# Reading a minibinder's interface with a DUF222 protein

The surface this binder covers is mostly helical, with a little loop at its edges, and it mixes charged, aromatic and aliphatic side chains. It belongs to a DUF222 domain-containing protein from Nocardioides, and the sequence shown may be just one domain.

Target: MTTTEPLTAAAVAAMRREVQVSLDGPSELDDAARFDLLRALEELVCTATAAQAAVAADLAEWVEADHESLGVPASRRGQGVGAMIARARRESPHRGQRHLGLARVVRTELPHTWAAWRAGRVTEWRATVMARETACLSLEDRLAIDELLAADHDVFEAMSEREVVGGVQTEAARLDAEAVTARRRNRPSHR

Starting binder, 63 residues: YDLRDLSPVQIKMLLKYAKGEVDLMDVLFVFPDPDFEDNEEAYEELKRFVERFREEYRREFGQ

Here is the predicted structure of the unmutated complex.
């Protein structure tokens, strides 16, 4: 039987305090154990940033619904959420807006990247690269590329950033030869 | 900014913006942050580049 506890600020603060207290204790780790600890901490950081994205997306949904109920035009709904994220994460307003953009799409449009990220297998930056490099694709192509590159977490984790970027570009060209042909026919001319 | 230095995704997003298919924030998402520190001038320069691109596109292809 699985016990599911809600994720709350208090629960997370208790986890943080346990790590904090443990850092003050004597170190008995050998080198192999130190490497394992370093990786475990990195995985925790990755999962925490995924949780931040999930919370940010939920916050945006709530704010947008509130704005809708107040009669705010659709084009202005959700204004201010990026700044709220920036304040909570202690970052610039521009970074807060970028994190909001990622948070809004990752769970639904990049589900395999999301799964790897929340499992601590890849960083928020890897998720950002996937979102940027697929930003112009149809949802169908975005989902297909996400599955191809990110469904096997071991393979995805091992890719360099260049391999991710190159993989997206290569696969986008393969998935739709007609779209590539149409882009060549419709390419704007600059004079 | 220089079109020769842009990635394919950045160019495609600029075209979508010029055609009215995405908003300004969608375009800015695919460009690197100008700096970690508050660099308002660099950010405004990027916005001006994006708007200049849209104006030139619309002038050439009509709106």
């Amino acid at each position: 039987m699985t016990t599911t506890e809600p994720l709350t600020a208090a629960a997370v603060a208790a986890m943080r305090r346990e790590v904090q207290v443990s850092l003050d204790g004597p170190s008995e780790l050998d080198d192999a154990a130190r490497f394992d600890l370093l990786r475990a901490l990195e995985e925790l950081v990755c999962t925490a940033t995924a949780a931040q994205a999930a919370v940010a997306a939920d916050l945006a949904e709530w704010v947008e619904a509130d704005h809708e109920s107040l009669g705010v035009p659709a084009s202005r709904r959700g204004q201010g959420v990026g700044a709220m994220i920036a304040r909570a994460r202690r970052e610039s307003p521009h970074r807060g807006q970028r994190h909001l953009g990622l948070a809004r799409v990752v769970r639904t449009e990049l589900p395999h990247t999301w799964a790897a990220w929340r499992a601590g297998r890849v960083t928020e930056w890897r998720a950002t690269v996937m979102a940027r490099e697929t930003a112009c694709l149809s949802l169908e192509d975005r989902l297909a590329i996400d599955e191809l590159l990110a469904a096997d977490h071991d393979v995805f984790e091992a890719m360099s950033e260049r391999e991710v970027v190159g993989g997206v570009q290569t696969e986008a060209a393969r998935l739709d030869a007609e779209a590539v042909t149409a882009r060549r026919r419709n390419r704007p001319s600059h004079r | 900014y220089d079109l020769r230095d842009l990635s394919p995704v950045q160019i495609k997003m600029l075209l979508k913006y010029a055609k009215g298919e995405v908003d300004l924030m969608d375009v800015l998402f695919v460009f690197p942050d100008p700096d970690f520190e508050d660099n308002e001038e660099a950010y405004e320069e990027l916005k001006r580049f994006v708007e200049r691109f849209r104006e030139e596109y619309r002038r050439e292809f009509g709106q």

All structures and binding outcomes here are computed, with no affinity measurement behind them. Each round makes one or more swaps in the reference, the best design so far.

## Round 1: glutamate 60 to isoleucine, phenylalanine 61 to tyrosine

Both binder positions lie in helix 4. The starting design has no reliable pose on the target, so its contacts are unknown. Is this variant affinity-enhancing, affinity-reducing or neutral?

Prediction: Neutral. Removing a charge and adding a hydroxyl leaves the pose unsettled, and the start remains the reference.

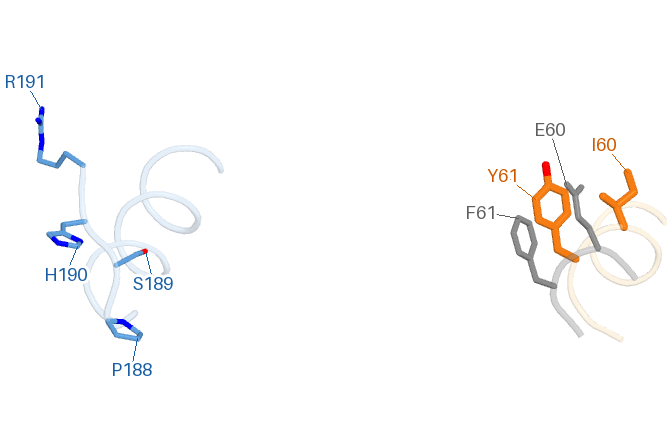
Glutamate 60 to isoleucine and phenylalanine 61 to tyrosine, with old side chains gray, new ones orange, and target residues Pro188 to Arg191 blue. The close-ups each come from a single predicted structure, whose polar contacts are dashed; the description keeps to bonds found in a majority of the models.

## Round 2: valine 9 to glutamine, phenylalanine 36 to leucine

The binder's Val9 is in helix 1 and Phe36 in helix 3, neither with known partners. Do these swaps favour or disfavour binding?

Prediction: They disfavour it. No dependable pose emerges, and either the added polarity or the lost ring could be responsible.

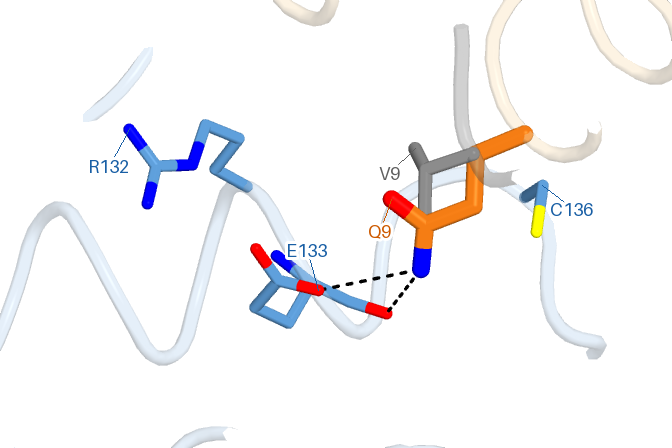
Valine 9 to glutamine, with the target's Arg132, Glu133 and Cys136.

## Round 3: phenylalanine 29 to glutamine

This swap replaces an aromatic ring in binder helix 2, its contacts still unknown, with a polar amide. Can the variant out-bind the reference?

Prediction: No, it falls short. The pose stays uncertain, but this lone swap suggests that something about phenylalanine is useful here.

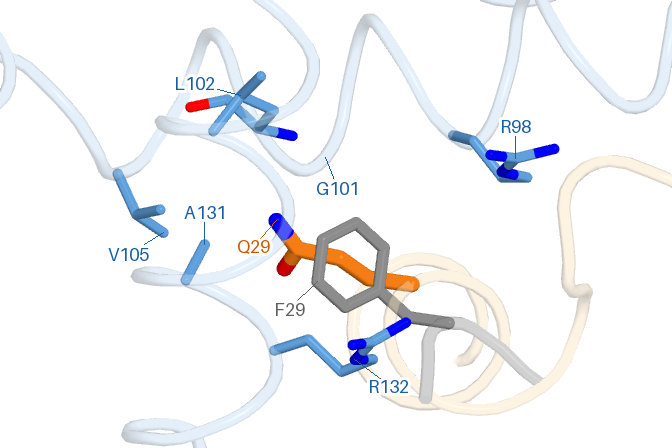
Phenylalanine 29 to glutamine, with target residues including Arg98, Leu102 and Arg132.

## Round 4: glutamate 60 to glutamine

Here helix 4 keeps its side-chain shape but gives up a charge. Does that improve binding?

Prediction: No, it is neither better nor worse. The binder still cannot be placed reliably, and this charge seems to matter little.

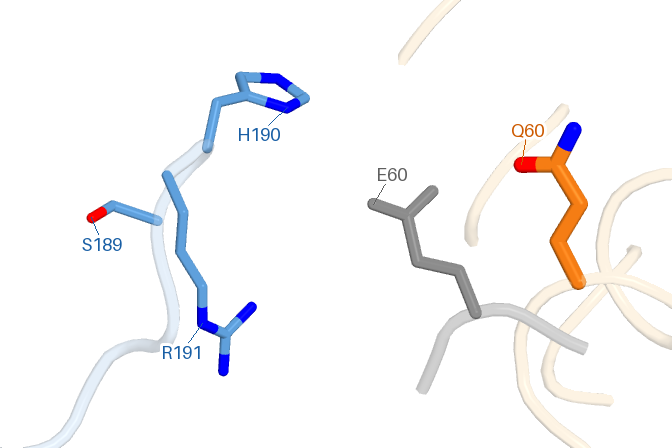
Glutamate 60 to glutamine, with the target's Ser189, His190 and Arg191.

## Round 5: phenylalanine 31 to lysine, glutamate 60 to leucine

Binder helix 2 gains a positive charge while helix 4 loses a negative one. Is complex formation favoured or disfavoured?

Prediction: Disfavoured, again without a trustworthy pose. Position 60 has been tolerant, so Lys31 is the likelier cause, though it is not tested alone.

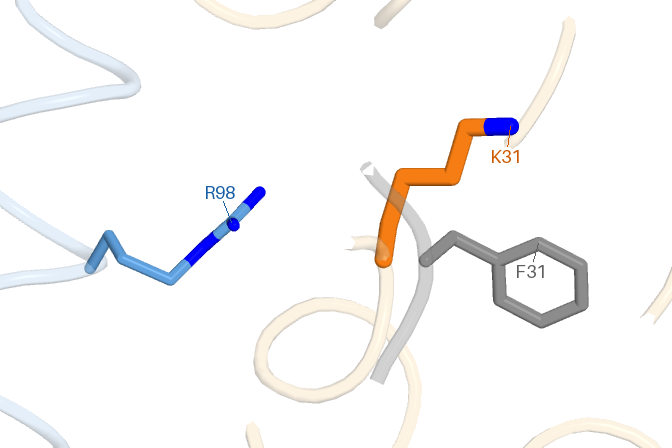
Phenylalanine 31 to lysine, with the target's Arg98.

## Round 6: phenylalanine 29 to tryptophan, glutamate 60 to glutamine

A larger ring enters binder helix 2, alongside the helix 4 swap from round 4. Gain, loss or wash?

Prediction: Loss, with the pose unresolved. Gln60 alone is neutral, which points to Trp29. Being aromatic is apparently not enough, and size or shape may matter too.

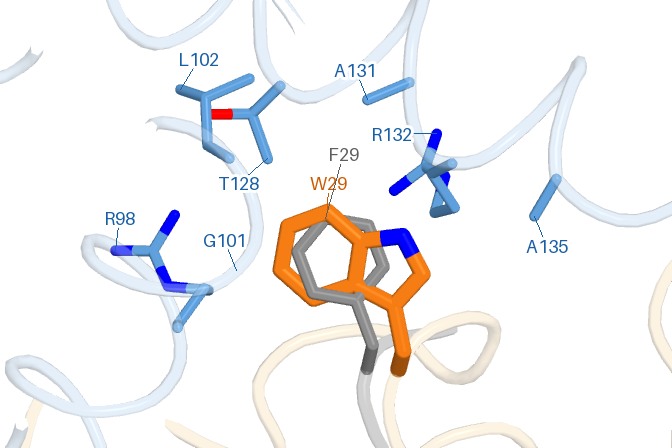
Phenylalanine 29 to tryptophan, with target residues including Arg98, Leu102, Ala131 and Arg132.

## Round 7: phenylalanine 29 to aspartate, tyrosine 43 to asparagine

Rings in binder helices 2 and 4 give way to small polar groups. Does this enhance affinity, reduce it or leave it alone?

Prediction: It reduces affinity. No firm pose explains why. The result fits a preference for Phe29, but Asn43 may contribute.

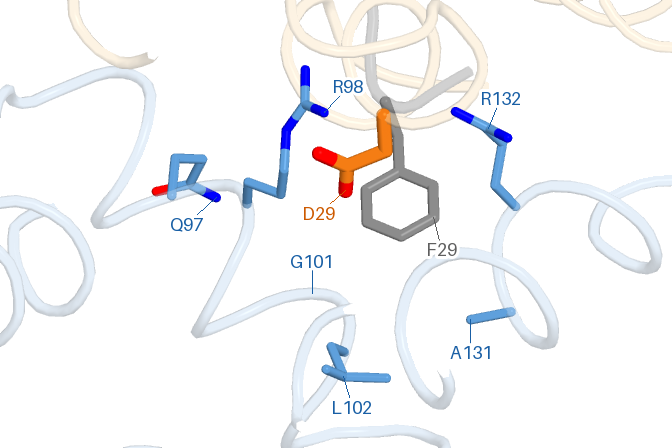
Phenylalanine 29 to aspartate, with target residues including Arg98, Leu102 and Arg132.

## Round 8: lysine 16 to methionine, glutamate 60 to threonine

Both swaps remove charges, from binder helices 1 and 4, where no contacts are yet established. Do they favour or disfavour binding?

Prediction: They do neither. Met16 rests against the target's Cys136, a reasonable partner for a nonpolar chain, while Thr60 finds no lasting contact. Neither swap is kept.

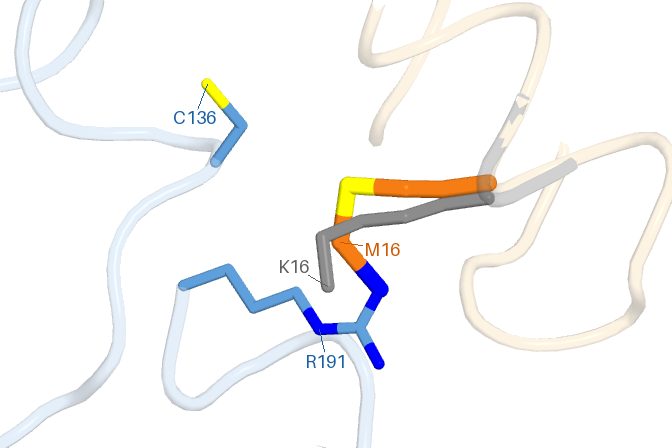
Lysine 16 to methionine, with the target's Cys136 and Arg191.

## Round 9: leucine 15 to phenylalanine

Leu15, in binder helix 1, has no known target partner and becomes bulkier. Can this variant out-bind the reference?

Prediction: No, it ties. Phe15 does not consistently touch the target, which may be why the ring adds nothing.

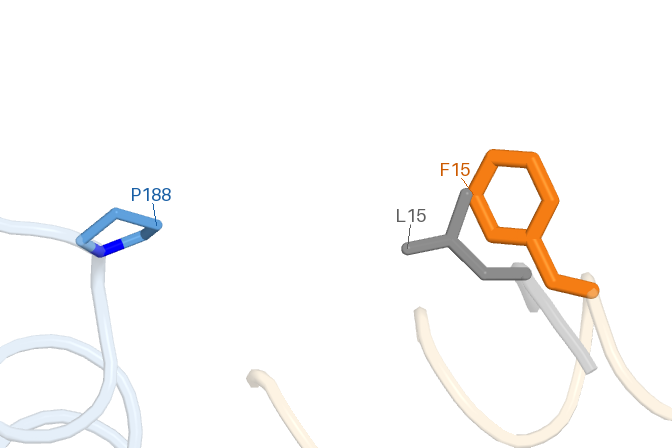
Leucine 15 to phenylalanine, with the target's Pro188.

## Round 10: proline 32 to alanine

Pro32 sits in the binder loop between helices 2 and 3. The reference is still the start, so its contacts remain unknown. Does alanine improve binding?

Prediction: Yes, a large improvement, and this becomes the reference. The binder now has a defined pose, with Ala32 nestled against the target's Arg98 and Trp125 and its backbone hydrogen-bonded to Arg132. Proline restricts the backbone and lacks an amide hydrogen. Alanine may let the loop settle while presenting just a methyl group to a close-fitting surface.

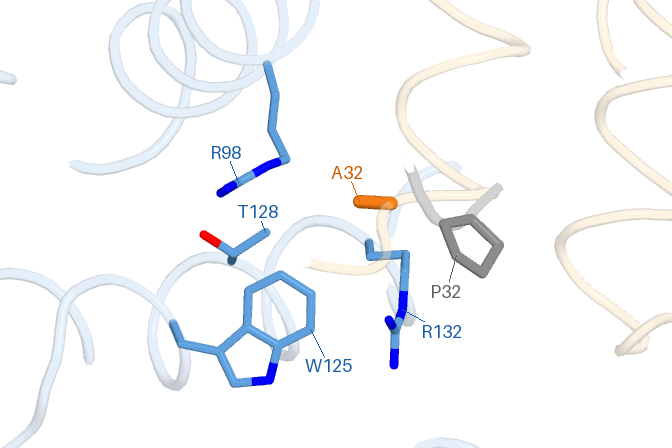
Proline 32 to alanine, with the target's Arg98, Trp125, Thr128 and Arg132.

## Round 11: methionine 25 to lysine

Met25, in binder helix 2, leans on the target's Gln97. Is complex formation favoured or disfavoured by lysine?

Prediction: Neither, so Met25 stays. Lys25 lies against Gln97 too, and the binder's Val30 picks up packing with Arg132. A long, flexible chain seems sufficient here, charged or not.

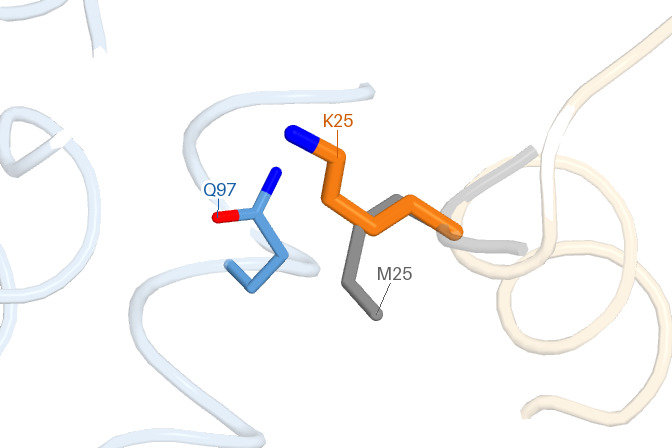
Methionine 25 to lysine, with the target's Gln97.

## Round 12: alanine 32 to leucine, aspartate 38 to valine

The binder's Ala32 contacts the target's Arg98, Trp125 and Arg132. Asp38, in binder helix 3, hydrogen-bonds to Ser92 and forms a salt bridge with Arg95. Gain, loss or wash?

Prediction: A large loss, and the pose is no longer reliable. Leucine may crowd the space alanine fits, and valine cannot make aspartate's polar bonds. We cannot separate the two effects.

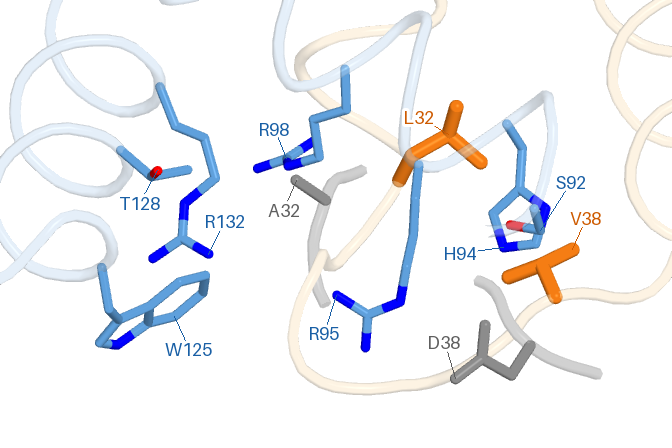
Alanine 32 to leucine and aspartate 38 to valine, with target residues including Ser92, Arg95, Arg98 and Trp125.

## Round 13: phenylalanine 31 to leucine

Phe31, in binder helix 2, has no persistent contact with the target. Is leucine affinity-enhancing, affinity-reducing or neutral?

Prediction: Neutral, so Phe31 stays. Leu31 grazes the target's Arg132, and the backbone of the binder's Val30 gains a hydrogen bond to that arginine. Meanwhile Ala32 loses its packing with Arg98 and Trp125, so the changes may cancel. Together with round 5, this suggests that position 31 prefers nonpolar character but needs no ring.

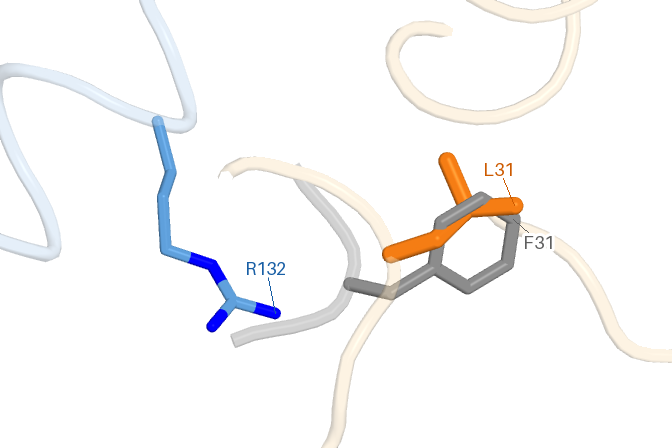
Phenylalanine 31 to leucine, with the target's Arg132.

## Round 14: glutamate 37 to lysine

Glu37, in binder helix 3, packs against the target's Arg98 and forms a salt bridge with it. Does reversing the charge favour or disfavour binding?

Prediction: It does neither, and Glu37 stays. Lys37 keeps no regular target contact. The contacts do not explain the tie, but it warns us that a modelled salt bridge can be dispensable.

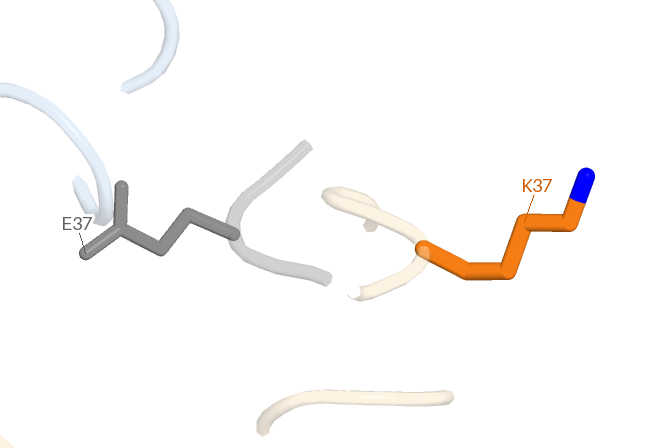
Glutamate 37 to lysine, with the old binder laid onto the new pose and no target residue near enough to draw.

## Round 15: valine 9 to lysine, tyrosine 43 to serine

Val9, in binder helix 1, sits against the target's Glu133 and Cys136. Tyr43, in helix 4, rests on the target's His94. Can this variant out-bind the reference?

Prediction: No, it falls far short, and the pose becomes uncertain. Lysine replaces a compact nonpolar group and serine removes a ring, so both packing sites may suffer. Rounds 2 and 7 agree, but neither position is ever changed alone.

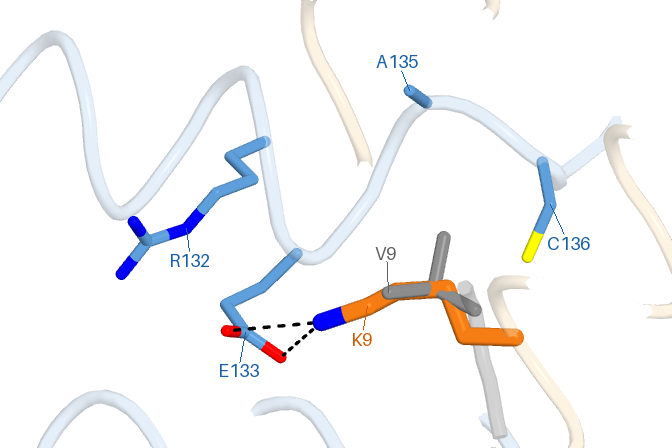
Valine 9 to lysine, with the target's Arg132, Glu133, Ala135 and Cys136.

## Round 16: proline 34 to aspartate, phenylalanine 36 to valine

Both sit in binder helix 3. Pro34 packs against the target's Trp125, while Phe36 has no stable target contact. Do these swaps improve binding?

Prediction: Yes, an improvement, and both enter the reference. Asp34 lies against the target's Arg95 and forms salt bridges with Arg95 and Arg98, while Val36 makes no lasting contact. The binder's Val30 gains packing with Arg132 as Ala32 loses its backbone hydrogen bond there. A carboxylate between arginines is a plausible source of the gain, though an indirect effect of Val36 cannot be excluded.

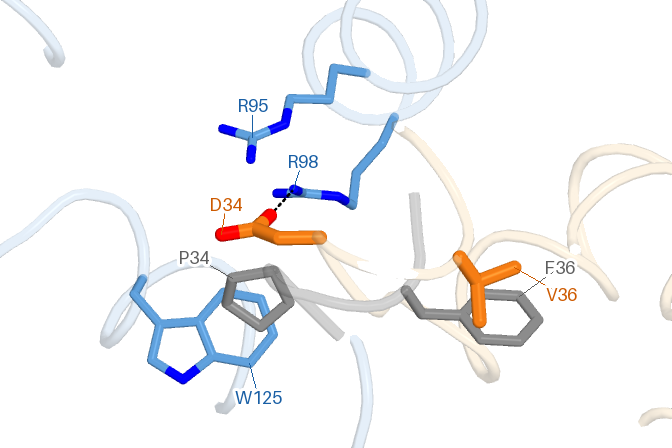
Proline 34 to aspartate and phenylalanine 36 to valine, with the target's Arg95, Arg98 and Trp125.

## The resulting design

The best design overall carries proline 32 to alanine, proline 34 to aspartate and phenylalanine 36 to valine. It has a confidently modelled interface and is predicted to bind far better than the start.

Final binder: YDLRDLSPVQIKMLLKYAKGEVDLMDVLFVFADDDVEDNEEAYEELKRFVERFREEYRREFGQ

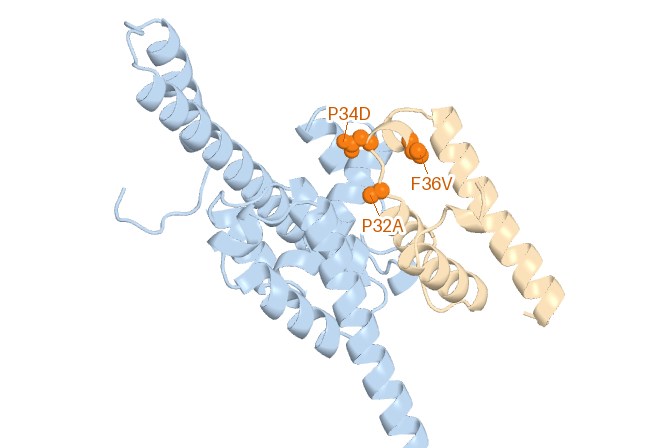
The whole final complex, with the target pale blue, the binder pale orange and side chains that differ from the start as orange spheres.

## What does this target want from a binder?

The predictions favour a small residue at binder position 32, where alanine fits against the target's Arg98 and Trp125. They favour phenylalanine at 29, which in the final model packs among the target's Arg98, Leu102, Ala131 and Arg132.

They also favour acidic side chains facing the target's Arg95 and Arg98, as the binder's Asp34 and Asp38 do, although the evidence comes from paired swaps and Glu37 appears replaceable. With the same caution, they favour compact Val9 against the target's Glu133 and aromatic Tyr43 against its His94. The binder's Lys12, Met13 and Lys16 complete the interface around the target's Cys136, while positions 15, 25 and 60 appear tolerant.

The predictions argue against proline at 32 and against polar or larger replacements at 29. More tentatively, they discourage bulk at 32, lysine at 31, polar swaps at 9 and 43, and removing the acid at 38.